# Refining a nanobody against a DUF3227 protein

The starting design is a nanobody (VHH) that sits against a mostly helical patch of a DUF3227 domain-containing protein from a Candidatus Bathyarchaeota archaeon. The structures here are models, and every binding effect is likewise computed, not measured.

Target sequence: MSETDFKSSIMKCIDSGLDVLGDVSKQVVYSYLAQNQLSKEMIPDEPWKFTETLKSLFGRGEEVLEKTIVTELKRTFNITSGGGMLVEILAAVRLRKGSVGQGREIHGLTRKSRGSVGVS

Starting nanobody: QVQLQESGGGLVQPGGSLRLSCSASGSISDIGLMGWYRQALGKQRELVANIFVGGVAYYIDSVKGRFTISRDNAKNMVYLQMNSLKPEDTAVYFCNALVLPSDPEEPLKNYWGQGTQVTVSS

In silico complex, binder last:
Amino acid sequence: MSETDFKSSIMKCIDSGLDVLGDVSKQVVYSYLAQNQLSKEMIPDEPWKFTETLKSLFGRGEEVLEKTIVTELKRTFNITSGGGMLVEILAAVRLRKGSVGQGREIHGLTRKSRGSVGVS
Amino acid sequence: QVQLQESGGGLVQPGGSLRLSCSASGSISDIGLMGWYRQALGKQRELVANIFVGGVAYYIDSVKGRFTISRDNAKNMVYLQMNSLKPEDTAVYFCNALVLPSDPEEPLKNYWGQGTQVTVSS
């Protein structure tokens, strides 16, 4: 899986987690992030900046949005860990990307073997 | 639950002004986003303006410089000051609020008011 495909999968999860805002408000959020030097393609690489910028917009609402995004990421990357911060989950997902291996089971932050499990 | 009630609509001549108000009442822990949408006859509902809890406001291009959104977080109120009104602004205006649940396991919820008619005509 290429770096571009990997980031695209992460961004699909982030985008899906923001669906509660409705399409127009979601695009407003992305525009505000871009104005704060965080374009959509940068979000997978700068999750702490993403969450801090969302906090400036939503206050405590950021925590609920972050949980929704983490849920999508856990489902998509078969992460079973109880840990819930976006920064932690993206670090775990990136560690899996750095491994060229194959596995029959994926448990939480376990390193993945190449080509043995559906990844989307 | 949460109820949103709009007021301030009416009939006004082109170039005139109106101020819409929306109050949120009920079981509210916090409101992360409030806004105004409008729906003209035969058209889809469209965003007019949003205001985030942090005070950042967004406006669609057609109302920039003419409309001002503001909120009073202590009263759970949002306002839309509409100046230099045009016939194209004629619509039902709806208040919207994205409410934070008190239970963090529940999703954010959108609530809508019933709408208030704004008619701009000579």
């Amino acid at each position: 899986m290429s770096e571009t495909d990997f980031k695209s999968s992460i961004m699909k999860c982030i985008d899906s987690g923001l669906d509660v805002l409705g399409d127009v408000s979601k695009q407003v959020v992305y525009s505000y992030l871009a104005q704060n030097q965080l374009s959509k393609e940068m979000i997978p690489d700068e999750p702490w900046k993403f969450t801090e910028t969302l906090k400036s917009l939503f206050g405590r609402g950021e925590e609920v949005l972050e949980k929704t995004i983490v849920t999508e990421l856990k489902r998509t990357f078969n992460i079973t860990s109880g840990g819930g911060m976006l920064v932690e989950i993206l670090a775990a997902v990136r560690l899996r990307k750095g491994s060229v291996g194959q596995g029959r089971e994926i448990h939480g932050l376990t390193r993945k073997s190449r080509g043995s499990v559906g990844v989307s | 639950q949460v109820q949103l009630q709009e007021s301030g609509g009416g009939l006004v001549q082109p170039g005139g002004s109106l101020r819409l108000s929306c109050s949120a009442s009920g079981s509210i822990s916090d409101i992360g986003l409030m806004g105004w949408y409008r729906q003209a006859l035969g058209k889809q509902r469209e965003l007019v303006a949003n205001i985030f809890v942090g005070g950042v406001a967004y406006y669609i291009d057609s109302v920039k410089g003419r409309f001002t959104i503001s909120r009073d977080n202590a009263k759970n109120m949002v306002y839309l000051q509409m100046n230099s009104l045009k016939p194209e602004d004629t619509a039902v205006y709806f208040c919207n609020a994205l409410v934070l649940p008190s239970d963090p396991e529940e999703p954010l919820k959108n609530y809508w008011g019933q709408g208030t008619q704004v008619t701009v005509s000579s």

Residues are numbered sequentially along each chain, not by an antibody scheme. The binder's CDR2 loop lays F52, V53, V56 and Y58 against a largely hydrophobic surface formed by target V28, V29, Y32, L57 and F58. From CDR3, L98, L100 and L108 reach target F58, R60, V20, V64 and L65, while framework L47 meets target V24. Binder N50 hydrogen-bonds to target S25, and binder V53 and N110 to the backbones of target L57 and V20, respectively.

Each mutation is made in the binder, on the best design so far, called the baseline.

## Design 1: F52->L

F52, in CDR2, rests against target V28, V29, L57 and F58. Predicted binding goes down sharply with leucine, and the baseline stands. The variant cannot be placed reliably on the target. Leucine is still hydrophobic, but probably too small to span the surface that the ring covers.

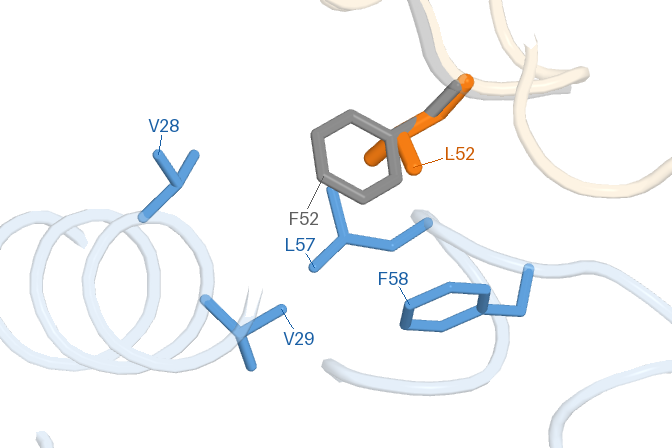
F52->L laid onto the earlier design's pose, with the old side chain gray, the new one orange and target V28, V29, L57 and F58 blue. Only one of the repeated predictions is pictured each time, with dashes for its possible hydrogen bonds; a bond that most other predictions lack is treated as absent in the text.

## Design 2: D30->K

D30, in CDR1, only grazes target R60. With lysine here, modelled binding suffers badly, and the mutation is dropped. No dependable pose emerges. Turning a negative charge positive beside an arginine could cause repulsion, though the original contact is slight.

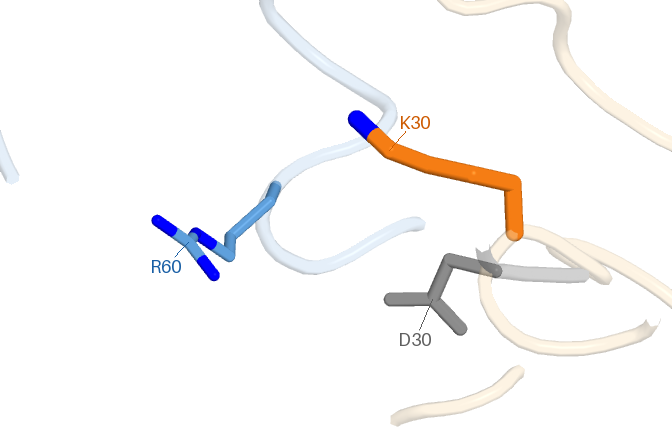
D30->K beside target R60.

## Design 3: Y58->L

The binder's Y58, in CDR2, leans on target V28. The Y58->L variant is predicted to lose much affinity and is set aside. Its position on the target is uncertain. Leucine may lack the reach and flat face that tyrosine offers this helix.

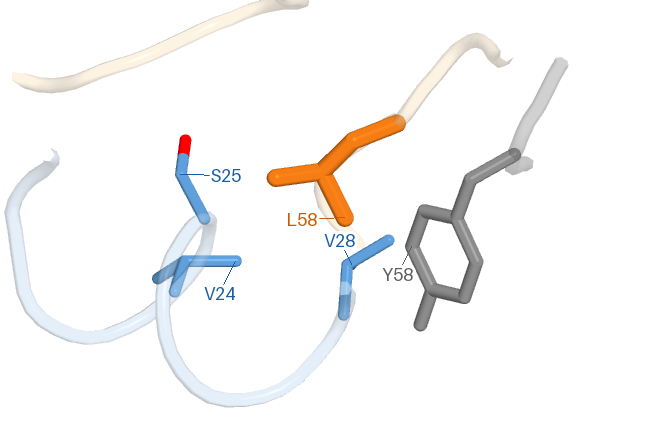
Y58->L with target V24, S25 and V28.

## Design 4: S29->R

S29, in CDR1, makes only glancing contact with target R60. With arginine, the binder's modelled hold is far tighter, and this design becomes the baseline.

The backbone of R29 hydrogen-bonds to target R60. Binder D30 also settles against R60, and binder N110 adds a hydrogen bond to the backbone of target L21. Charge pairing cannot explain a gain from placing arginine near arginine, so a better-seated loop is the likelier cause.

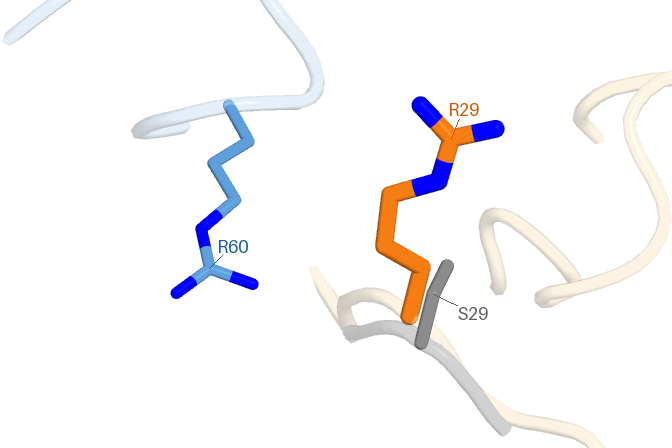
S29->R beside target R60.

## Design 5: L100->Y

In the new baseline, L100 of CDR3 lies against target V64. Predicted affinity for the tyrosine variant falls steeply, so leucine stays.

Y100 touches target G61 and V64 and hydrogen-bonds to the G61 backbone. However, binder D30 loses its contact with R60, and binder G54 loses a backbone hydrogen bond to target L57. The ring seems to gain local contacts at the expense of the wider fit.

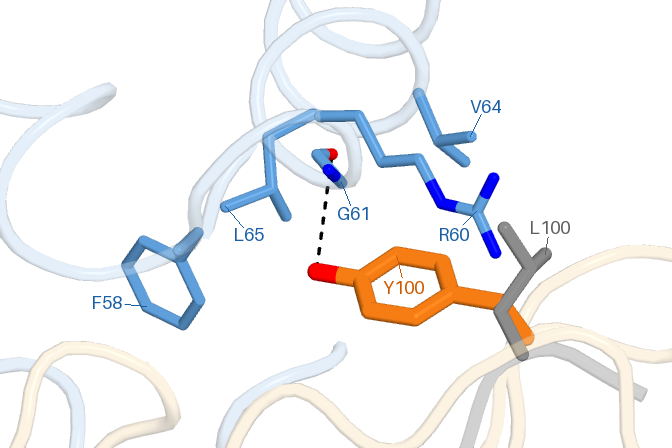
L100->Y with target F58, R60, G61, V64 and L65.

## Design 6: L100->W

The same leucine beside target V64 now becomes tryptophan. The computed result lies far below the baseline, which is retained.

W100 touches target G61 and V64, binder D30 forms a salt bridge with R60, and binder L108 reaches V20. Binder L98, though, leaves target F58. A broad, rigid ring may disturb the packing of the neighboring CDR3 residues.

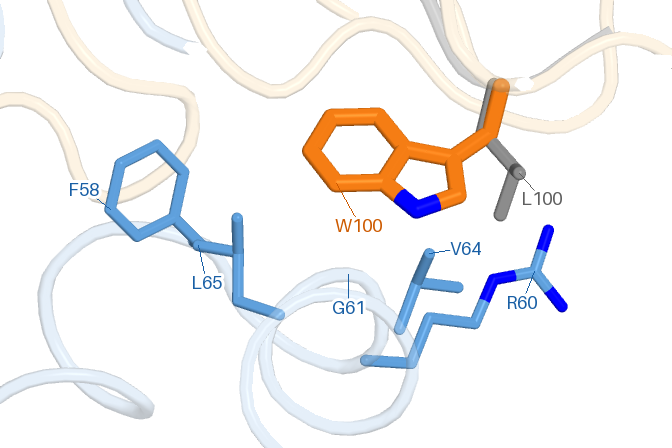
L100->W with target F58, R60, G61, V64 and L65.

## Design 7: F52->L

This mutation returns with R29 present, and F52 still spans target V28, V29, L57 and F58. Predicted binding drops heavily, and phenylalanine is kept. Again there is no trustworthy pose, suggesting that the change in CDR1 cannot make up for losing this ring.

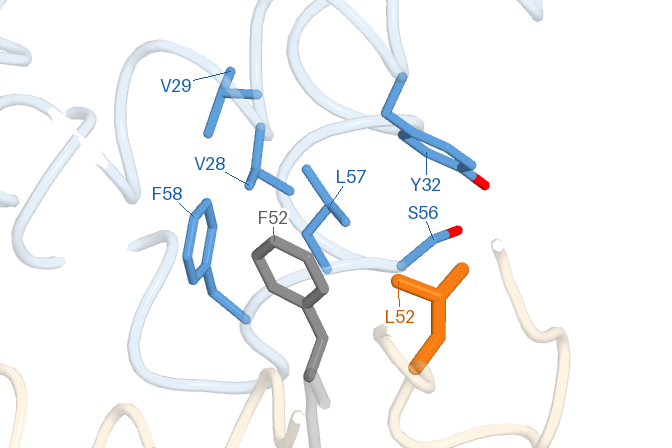
F52->L with target V28, V29, Y32, S56, L57 and F58.

## Design 8: N110->T

N110, in CDR3, hydrogen-bonds to the backbones of target V20 and L21. Modelled binding suffers greatly with threonine, and the baseline is unchanged.

T110 keeps the bond to V20 but loses the one to L21, while binder L98 gains contact with V20. Asparagine's longer amide side chain probably serves this stretch of backbone better than a short hydroxyl does.

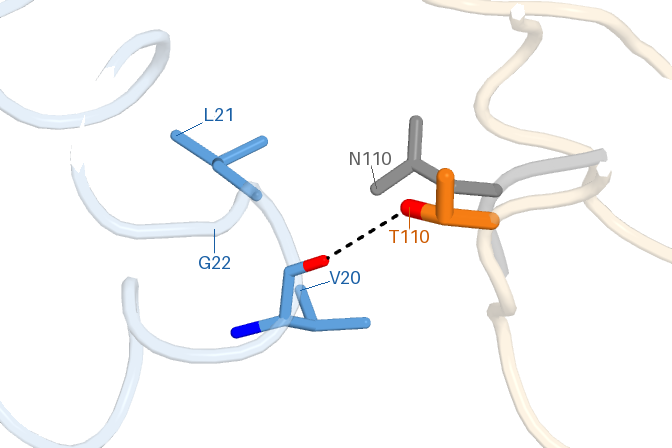
N110->T with target V20, L21 and G22.

## Design 9: L100->H

Histidine replaces the leucine that meets target V64. This variant is expected to lose much of its affinity and is not carried forward.

H100 still touches V64, and binder D30 gains a salt bridge with R60, so the contacts do not explain the loss. A flat, partly polar ring may simply suit this surface less than leucine does.

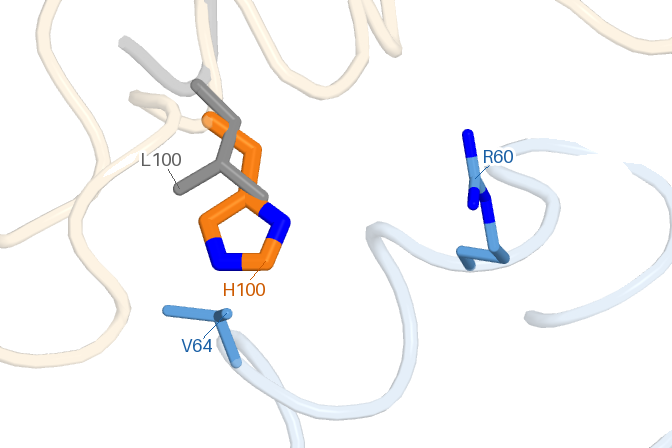
L100->H with target R60 and V64.

## Design 10: V56->T

V56, in CDR2, nestles against target Y32 and L57. With threonine, the predicted hold is much looser, so valine remains.

T56 retains only Y32, and binder G54 loses its backbone bond to L57. Binder R29, D30 and L100 all gain interactions with R60, L100 leaving V64 as it does so. Threonine has nearly valine's shape, which points to its hydroxyl as a poor match for this hydrophobic spot.

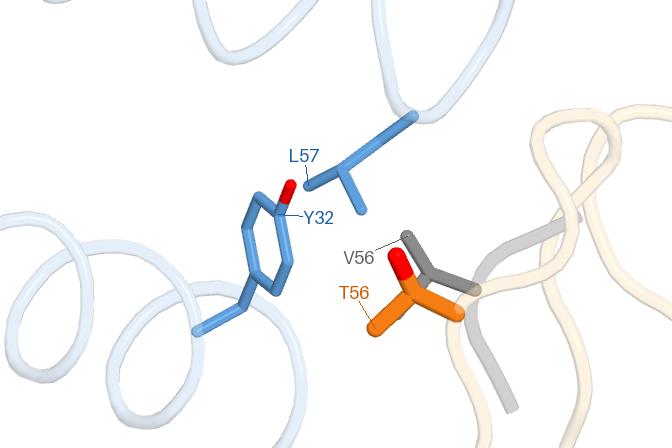
V56->T with target Y32 and L57.

## Design 11: D30->N

D30 now rests against target R60, and asparagine removes its charge at similar size. Predicted affinity goes down markedly, and the mutation is discarded.

N30 merely brushes target F58, R60 and G61, and binder R29 loses its bond to R60. In CDR3, L98 trades target F58 for L21, L100 gains F58 and G61, and L108 leaves L65. Together with the lysine result, this suggests that a negative charge helps position CDR1.

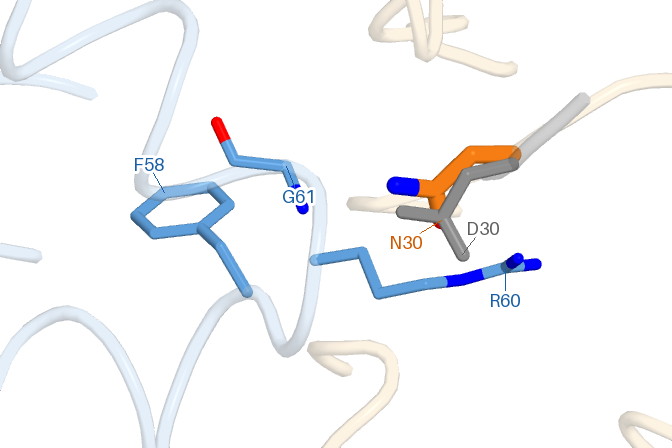
D30->N with target F58, R60 and G61.

## Design 12: Y58->V

The binder's tyrosine against target V28 is shortened to valine. The prediction places this design far below the baseline, and tyrosine stays. As with leucine, the model finds no convincing placement. Hydrophobicity alone appears insufficient, though these variants cannot separate the roles of ring and hydroxyl.

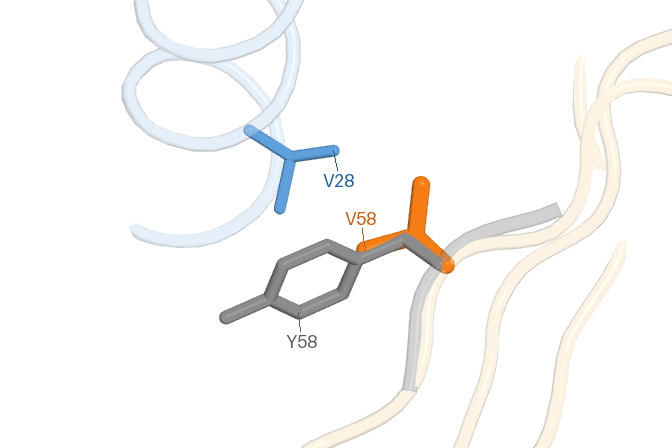
Y58->V laid onto the earlier design's pose, beside target V28.

## Design 13: L33->R

L33, in CDR1, lightly brushes target S25 and F58. Computed binding falls a long way with arginine, and the baseline holds.

R33 hydrogen-bonds to S25 and the L21 backbone, and binder D30 bonds to the R60 backbone. In exchange, binder F52 loses target V29, G54 loses its bond to L57, and N110 its bond to L21. The long, charged side chain probably displaces interactions worth more than those it adds.

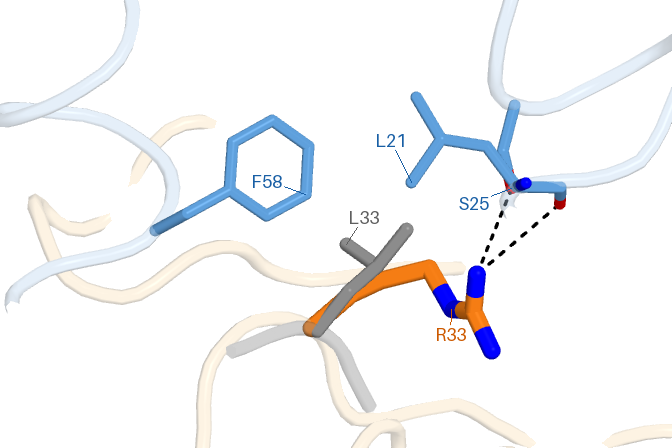
L33->R with target L21, S25 and F58.

## Design 14: L108->V

L108, in CDR3, touches target V64 and L65. With valine, modelled binding improves, and this design, which keeps R29, becomes the baseline.

V108 meets target V20 instead, and binder L100 gains target F58 and G61. The smaller side chain may give L100 room to settle. The gain comes even though binder L98 leaves F58, R29 loses its bond to R60, and D30 loses its contact there.

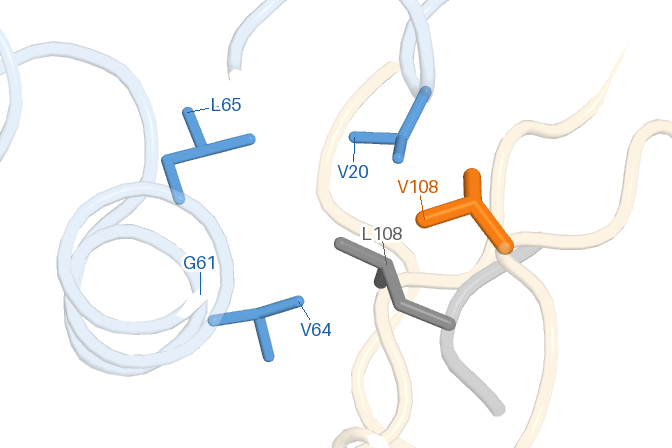
L108->V with target V20, G61, V64 and L65.

## Design 15: L100->W

Tryptophan is tried again, now that L100 contacts target F58, G61, V64 and L65. The variant is predicted to lose affinity, though less severely than before, and leucine is retained.

W100 keeps all four contacts and hydrogen-bonds to the G61 backbone. Binder R29 regains its backbone bond to R60, but their positive charges come close. That may contribute, although the recurring pattern is that rings fare worse here than leucine.

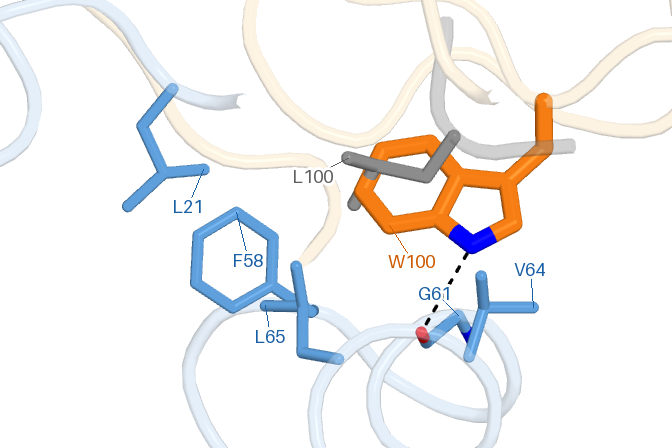
L100->W with target L21, F58, G61, V64 and L65.

## Design 16: F52->P

Proline replaces the ring that covers target V28, V29, L57 and F58. The expected hold is far looser, and the mutation is dropped.

P52 reaches only L57, and binder V56 loses its own contact with that residue. Like leucine, proline probably leaves the patch underfilled, and it may also constrain the CDR2 backbone.

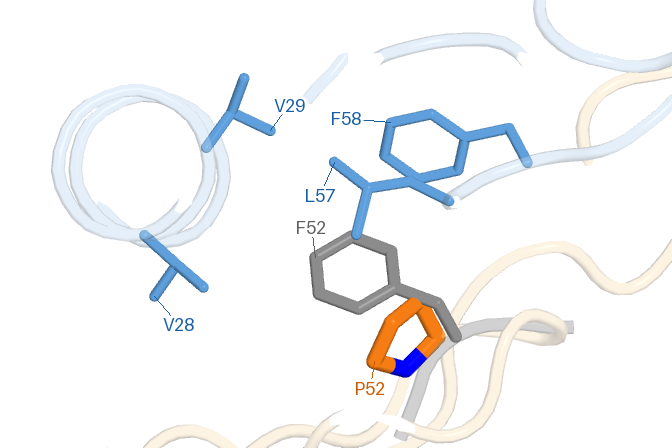
F52->P with target V28, V29, L57 and F58.

## Design 17: P101->L

P101, in CDR3, is at the fringe of the interface, just touching target V64. Predicted affinity goes up with leucine, and the mutation joins the baseline.

L101 also only skims V64, but binder P107 now lies against target V20 and T68. The benefit is probably indirect, with the removal of a rigid proline letting the loop reseat.

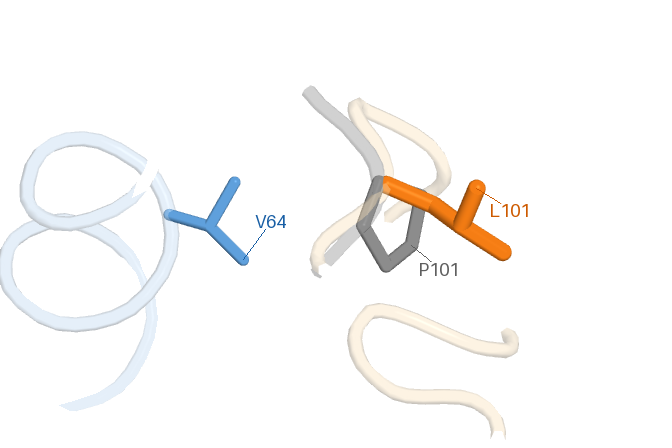
P101->L beside target V64.

## What this target wants from a binder

The best design is S29->R + L108->V + P101->L. It has a confidently modelled interface and is predicted to bind far better than the start.

Final nanobody: QVQLQESGGGLVQPGGSLRLSCSASGSIRDIGLMGWYRQALGKQRELVANIFVGGVAYYIDSVKGRFTISRDNAKNMVYLQMNSLKPEDTAVYFCNALVLLSDPEEPVKNYWGQGTQVTVSS

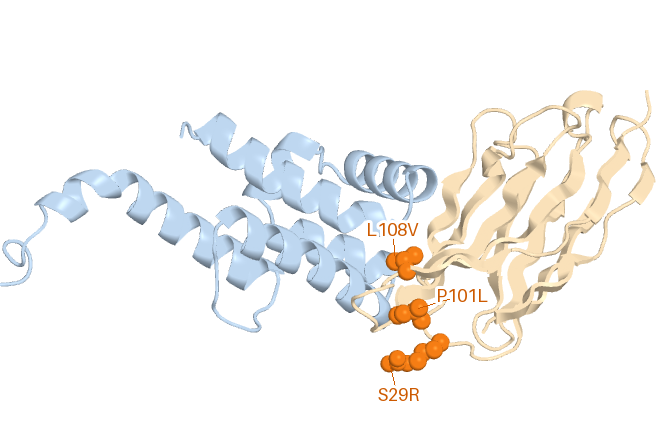
The final complex, with the target pale blue, the binder pale orange and the side chains that differ from the start as orange spheres.

The predictions favor a hydrophobic CDR2, with phenylalanine at binder position 52 covering target V28, V29, L57 and F58, valine at 56 against Y32 and L57, and tyrosine at 58 against V28 and S31. Binder V53 and G54 make backbone hydrogen bonds to target L57, and framework Y37 and L47 cover target V24.

In CDR3, they favor aliphatic side chains, with leucine at 100 against target F58, G61, V64 and L65, the smaller valine at 108 against V20 and L21, and leucine over proline at 101. Asparagine is preferred to threonine at 110. In CDR1, they favor aspartate at 30 and arginine at 29, although the final model leaves that arginine near the like charge of target R60 without its earlier hydrogen bond.

The changes to avoid, by these predictions, are shrinking the aromatics at binder positions 52 and 58, putting a ring at 100, making 56 polar, removing the negative charge at 30 and placing arginine at 33. An added hydrogen bond or salt bridge is not enough when the surrounding fit suffers.